The target was an ArsR family transcriptional regulator from Pelagibacterium, or possibly one domain of it: MDDDSLFRALADPTRRAIFERLASGPSNASGLREGFGISQPAMSQHLGVLVGAGLVRQEREGRFVNYEVDPAGIGRIGNWLRRYQVYWPSRMADLDEVLREMDQ

The starting binder was an antibody Fv, with its heavy and light chains each numbered sequentially: VH: EVQLVESGGGLVQPGGSLRLSCATSGYTFSNYYMHWMRQAPGKGLEWVAGIYPDSGITSYADSVKGRFTISVDKSKNTLYLQMNSLRAEDTAVYYCARDPVTENGYNLLFMDVWGQGTLVTVSS VL: DIQMTQSPSSLSASVGDRVTITCRASQDIYFFLNWYQQKPGKAPKLLIYYADYLQSGVPSRFSGSGSGTDYTLTISSLQPEDFATYYCQQVVSKPYTFGAGTKVEIK

Folding the sequences together gives this model.
Amino acid sequence: MDDDSLFRALADPTRRAIFERLASGPSNASGLREGFGISQPAMSQHLGVLVGAGLVRQEREGRFVNYEVDPAGIGRIGNWLRRYQVYWPSRMADLDEVLREMDQ
Amino acid sequence: EVQLVESGGGLVQPGGSLRLSCATSGYTFSNYYMHWMRQAPGKGLEWVAGIYPDSGITSYADSVKGRFTISVDKSKNTLYLQMNSLRAEDTAVYYCARDPVTENGYNLLFMDVWGQGTLVTVSS
Amino acid sequence: DIQMTQSPSSLSASVGDRVTITCRASQDIYFFLNWYQQKPGKAPKLLIYYADYLQSGVPSRFSGSGSGTDYTLTISSLQPEDFATYYCQQVVSKPYTFGAGTKVEIK
């Protein structure tokens, strides 16, 4: 698994916006394009990058292709963050403990 | 109050058809993913189908694909399951369920509200 | 399809006991796992989502844990109303498969 492709895919603001739109529900490319003011080839390229990174999956419905978030892609982001959980969630929990001790 | 109420179950012969309904209230219908689950007597739970009411995009378990059609009537806030070519193995209690959305609009992928279920019996 | 192997299939326990139910997925499901309680003749009730988040209105004696392929539901002190069947469900990939269930019975 290549975390580099994952983060590189999300570095583009348009791809993040496409991803966030798909997070609220699946869509075909035409439906997505209505919200983004970009050409159909540009949308197809963005979707290809997101699919290649494992963040979006495509599913065939008859003759049409629908796109949706791949929960495994979000899961890989989550696993990456959990490796550093000691620096983030622990600091919030440690702050709570310090505040409680100060009330004595 | 969020409510889901199934109806349309009954006894049917193999090869027959039924249409199940799930009447919903208490939330914005078009912004939620809706599911049908089923449970054969004495057996576990099985996911059957899902739909986004706004876009109409659907998905199906392989065991029902081509025979069942999930659909919505947004004007009535009602979910449907059209079941054709019914088989004995389709005998089950059928549940509809809602898949909630976060404050940011993201689908949470869990079924927080279920209907009470409607029984479908396929027997000759 | 992702297979969910739930164990044990049934157990007997006394009021006050600590009960542990496990689910193993055939591949990583990245915390996309739900736990449901079902009593006879009733619809399933969501207990836990995202492996360890407690649904509103569910007693704090219920908790979830795990990661990767291995997940656990724990009831810290079993109560009479907890005798039911419990199901896990993965929601990372369609079809959203359930475990076979664990029936918890009074000893």

The site had two main patches. The heavy chain covered target residues E20 to S27, where a helix ends in a loop, while the light chain lay against the helical stretch from P71 to R82. Beside them ran target strands bearing R57, E61, N66 and E68.

All structures and binding changes described here were computed, and none was checked by experiment. Each candidate was compared with the parent, the best design up to that point.

## Candidate 1

Heavy Y52→Q, I57→W and G105→Q together ranked far lower than the parent. Heavy Y52 and I57 in CDR-H2 had flanked target P26, and G105 in CDR-H3 had grazed target A23 and S24. The candidate could not be placed reliably on the target. Losing a ring or crowding the loop might explain this, but the changes were not separated.

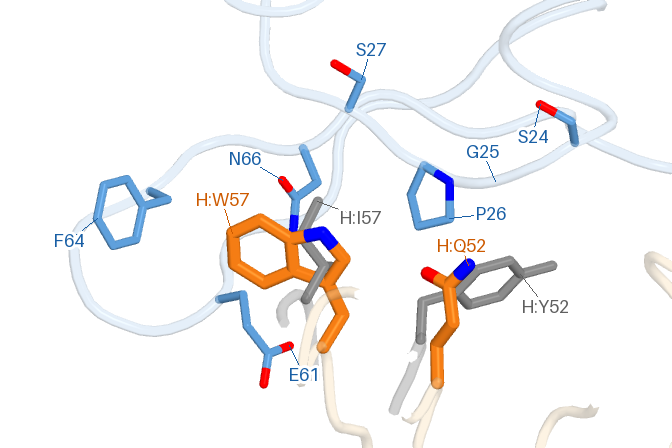
Heavy Y52→Q and I57→W near target G25, P26, S27 and N66, with old side chains gray, new ones orange and target residues blue. Only one of the repeated predictions is pictured each time, with dashes for its possible hydrogen bonds; the description keeps to bonds found in a majority of the models.

## Candidate 2

Light F32→Y left the ranking about level, so the parent stayed. Either ring in this CDR-L1 position rested against target P71, and the hydroxyl brought no evident benefit. Elsewhere, heavy N107 lost its backbone hydrogen bond to target A23.

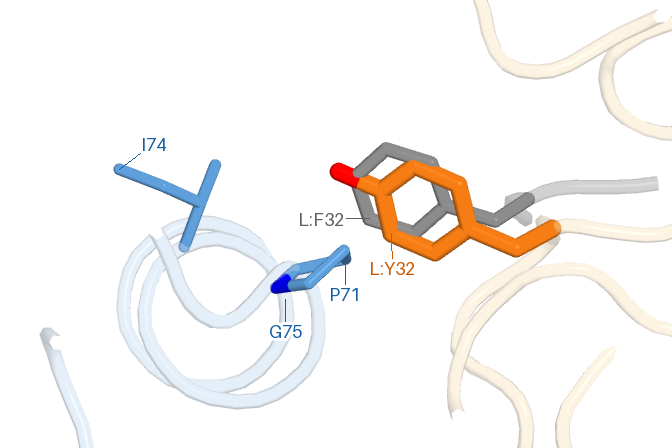
Light F32→Y beside target P71, I74 and G75.

## Candidate 3

Heavy Y52→W ranked higher and became the parent. Like the tyrosine, the tryptophan lay on target G25 and P26. Glycine leaves the backbone exposed and proline offers a nonpolar ring, so the broader indole probably covered this surface better.

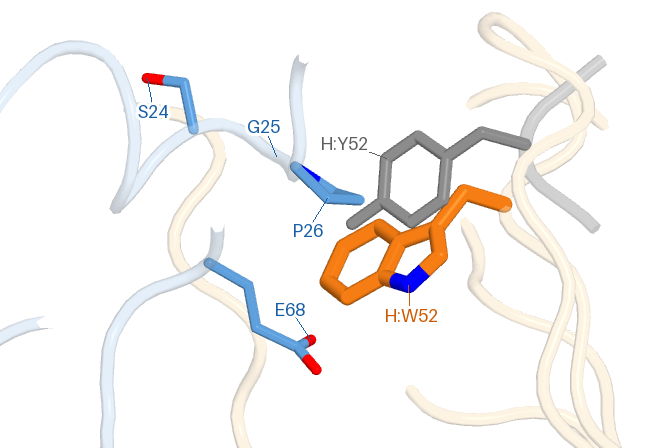
Heavy Y52→W by target S24, G25 and P26.

## Candidate 4

With heavy N107→T, the design ranked far lower. In this parent, the CDR-H3 asparagine only brushed target A23, and threonine did the same. The contacts did not account for the drop.

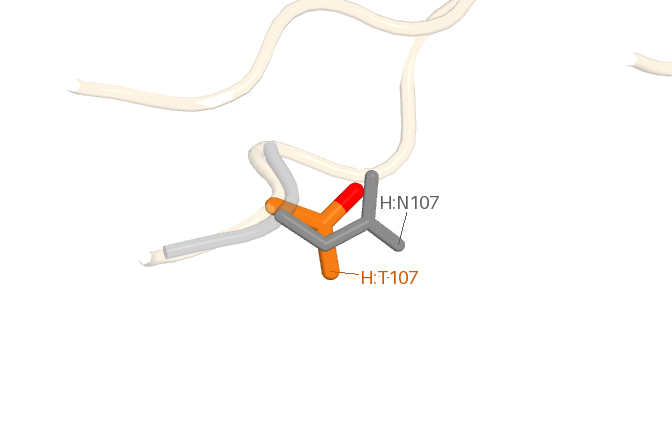
Heavy N107→T, with no target residue close enough to draw.

## Candidate 5

Light V91→P with V92→I ranked far below the parent. In CDR-L3, V91 had just reached target P71, while V92 sat against target P71 and A72 and made a backbone hydrogen bond to target R57. No dependable binding arrangement emerged afterward. Proline may have distorted the loop, or isoleucine may have overfilled the space.

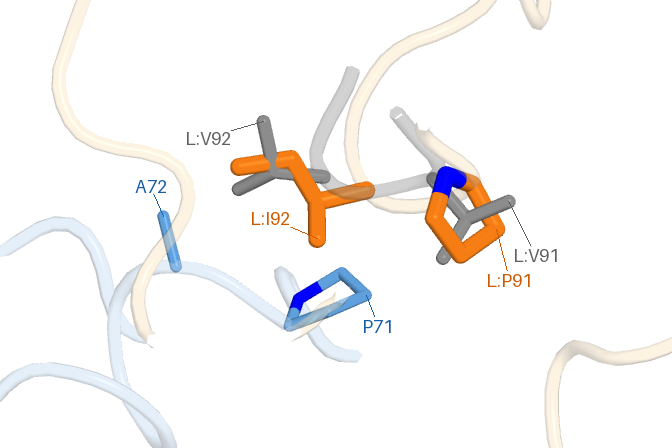
Light V91→P and V92→I near target P71 and A72.

## Candidate 6

The pairing of heavy G105→F and light D28→S ranked lower. The glycine had skimmed target A23 and S24, and the CDR-L1 aspartate had skimmed target N79. Neither replacement kept a consistent contact. Glycine may allow a close approach that larger residues prevent, though the light change could also have been responsible.

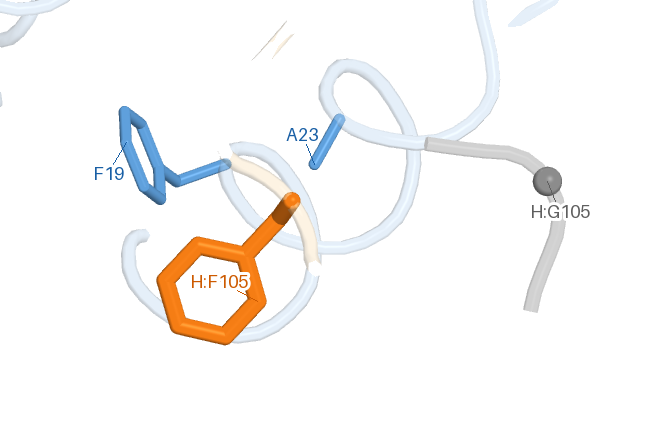
Heavy G105→F near target F19 and A23, with the old binder overlaid on the new pose.

## Candidate 7

Heavy N104→Y, light F32→T and light Y49→W gave a lower ranking. Heavy position 104 lost its faint contact with target S24, and light framework position 49 had no lasting contact before or after. Light T32 hardly reached target P71, which the phenylalanine had covered, making the missing ring a plausible cause. The binder also shifted, and a new backbone hydrogen bond between heavy Y106 and target A23 did not compensate.

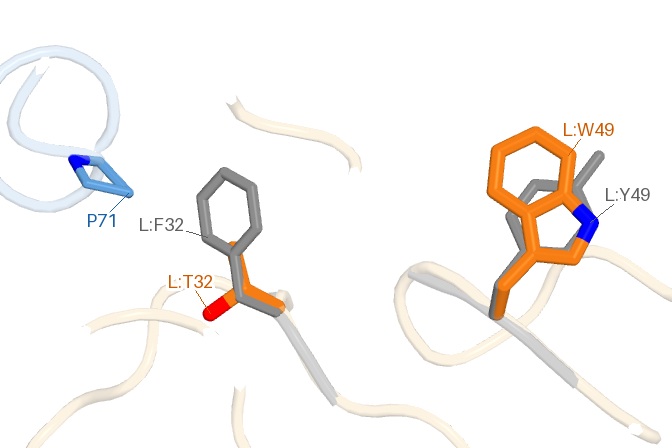
Light F32→T and Y49→W with target P71, the old binder overlaid on the new pose.

## Candidate 8

Heavy D99→N, Y106→K and N107→T ranked higher, and all three were carried forward. Position 99 stayed off the target. Heavy K106 lay along target E20 and A23, where tyrosine had reached only A23. Heavy T107 made a backbone-to-backbone hydrogen bond with target A23, heavy G105 gained a backbone bond to target S24, and light K94 no longer sat near the like-charged target R57.

Since N107→T alone had ranked far lower, its effect evidently depended on its neighbors. The combination may have seated CDR-H3 better against the helix end.

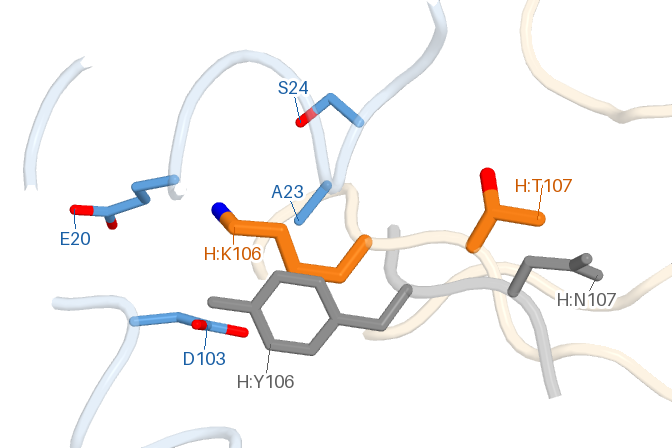
Heavy Y106→K and N107→T beside target E20, A23 and S24.

## Candidate 9

Heavy V101→T and N104→G made no appreciable difference and were not kept. Neither CDR-H3 position engaged the target consistently before or after, which probably explains the tolerance.

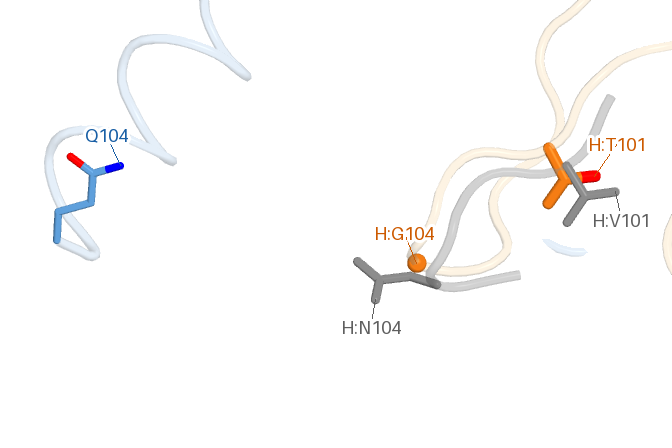
Heavy V101→T and N104→G with target Q104.

## Candidate 10

The reversal heavy K106→Y ranked about the same, and lysine stayed. Both side chains lay against target E20 and A23, so a positive charge seemed unnecessary. Candidate 8's gain therefore more likely came from heavy D99→N, alone or together with N107→T.

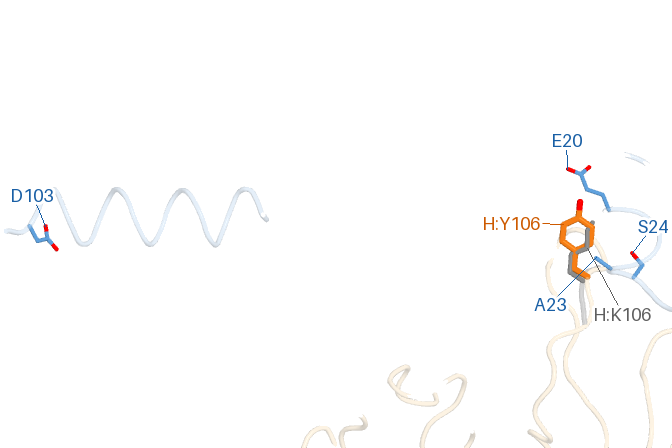
Heavy K106→Y against target E20, A23 and S24.

## Candidate 11

Heavy T107→D sent the ranking far lower. The backbone bond to target A23 gave way to a glancing contact, and the binder shifted. Heavy G105 lost its bond to target S24, heavy K106 left target E20, and light K94 again approached target R57. New contacts, from heavy N104 to target S24 and light Y30 to target N79, did not offset this. A carboxylate may be unwelcome here, since backbone carbonyls at a helix's C-terminal end carry partial negative charge.

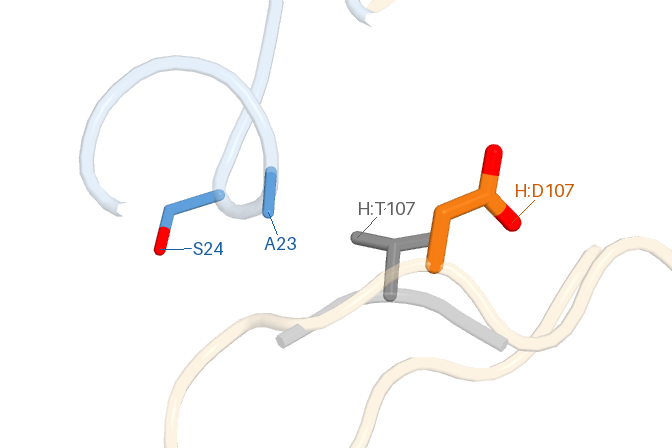
Heavy T107→D near target A23 and S24.

## Candidate 12

Heavy T58→I and L109→I ranked below the parent. Position 58 only grazed target E61 either way, but I109 in CDR-H3 lost the leucine's contact with target P71, perhaps because isoleucine branches closer to the backbone. Heavy I57 gained target S27, yet heavy G105 and K106 lost target S24 and E20 respectively, and light K94 neared target R57.

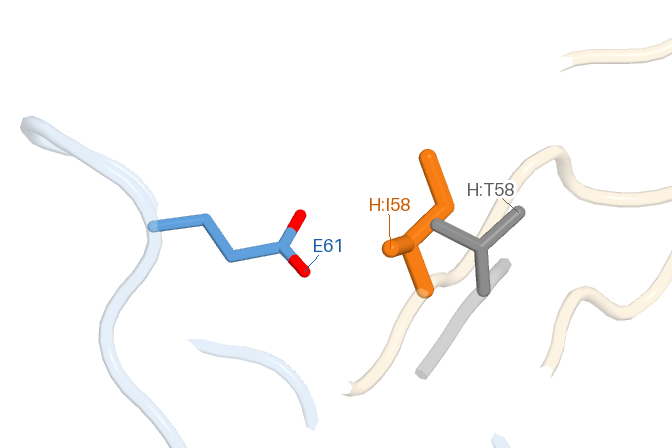
Heavy T58→I beside target E61.

## Candidate 13

A candidate with heavy T107→I, light S93→Y and light K94→D ranked far lower. Heavy I107 kept the backbone bond to target A23 and added contact with S24. Light Y93 settled on target A72, whereas serine had brushed target R57. Light K94 had formed salt bridges with target E59 and E68; aspartate paired with target R57 but faced both glutamates. That repulsion was a likely cause, although it was not tested alone.

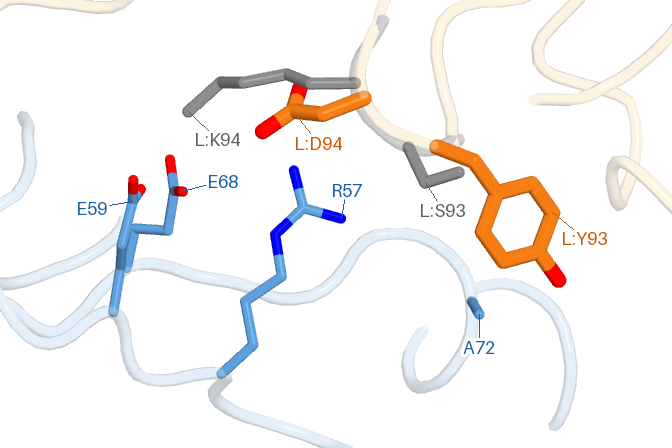
Light S93→Y and K94→D among target R57, E59, E68 and A72.

## Candidate 14

Heavy D54→R with P100→A ranked higher, giving a new parent. Neither position, in CDR-H2 and CDR-H3 respectively, held a contact with the target before or after. However, heavy Y33 gained contact with target P26, heavy W52 with target S24, and heavy I57 with target S27. The benefit appeared indirect, perhaps through loop shape or overall charge, and could not be assigned to either change.

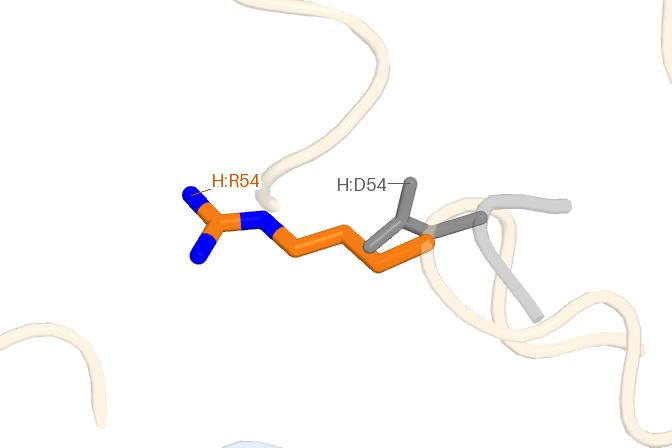
Heavy D54→R, with no target residue near enough to show.

## Candidate 15

Heavy Y33→W ranked lower and was dropped. Both rings met target P26 from CDR-H1, but heavy I57 lost target S27. The larger ring may have disturbed the fit of its neighbors.

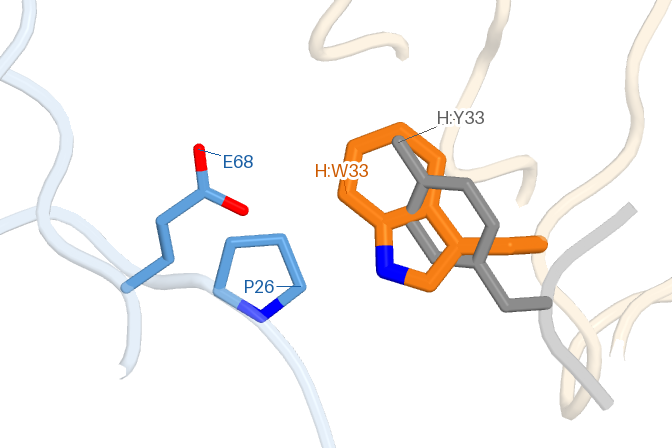
Heavy Y33→W near target P26 and E68.

## What the predictions favored

Candidate 14 was the best design overall, carrying heavy Y52→W, D54→R, D99→N, P100→A, Y106→K and N107→T. It ranked far higher than the start, and its interface was predicted with moderate confidence.

Its sequence was: VH: EVQLVESGGGLVQPGGSLRLSCATSGYTFSNYYMHWMRQAPGKGLEWVAGIWPRSGITSYADSVKGRFTISVDKSKNTLYLQMNSLRAEDTAVYYCARNAVTENGKTLLFMDVWGQGTLVTVSS VL: DIQMTQSPSSLSASVGDRVTITCRASQDIYFFLNWYQQKPGKAPKLLIYYADYLQSGVPSRFSGSGSGTDYTLTISSLQPEDFATYYCQQVVSKPYTFGAGTKVEIK

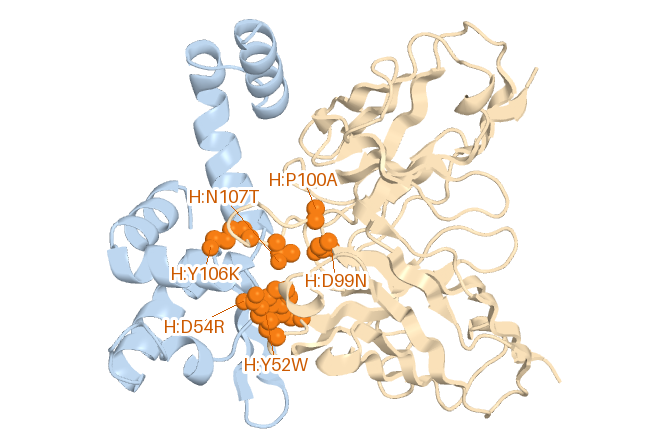
The final complex, with the target pale blue, the binder pale orange and side chains that differ from the start as orange spheres.

The predictions favored surrounding target P26 with heavy Y33, W52 and I57, while heavy S55 hydrogen-bonded to its backbone. Tryptophan helped at heavy 52 but hurt at 33. At target A23 and S24, they favored hydrogen bonds from heavy G105 and T107, the threonine only in designs that also had heavy N99. Lysine or tyrosine served at heavy 106.

Target P71 was covered by nonpolar side chains from heavy L109, light V92 and an aromatic ring at light 32. Light Y30 and F31 extended the interface along the target helix, though neither was varied, and light K94 supplied a positive charge for target E68.

The clearest thing to avoid was aspartate at heavy 107. With less certainty, because they came in combinations, the predictions also disfavored bulk at heavy 105, a negative charge at light 94, and changes that weakened the cover over target P71.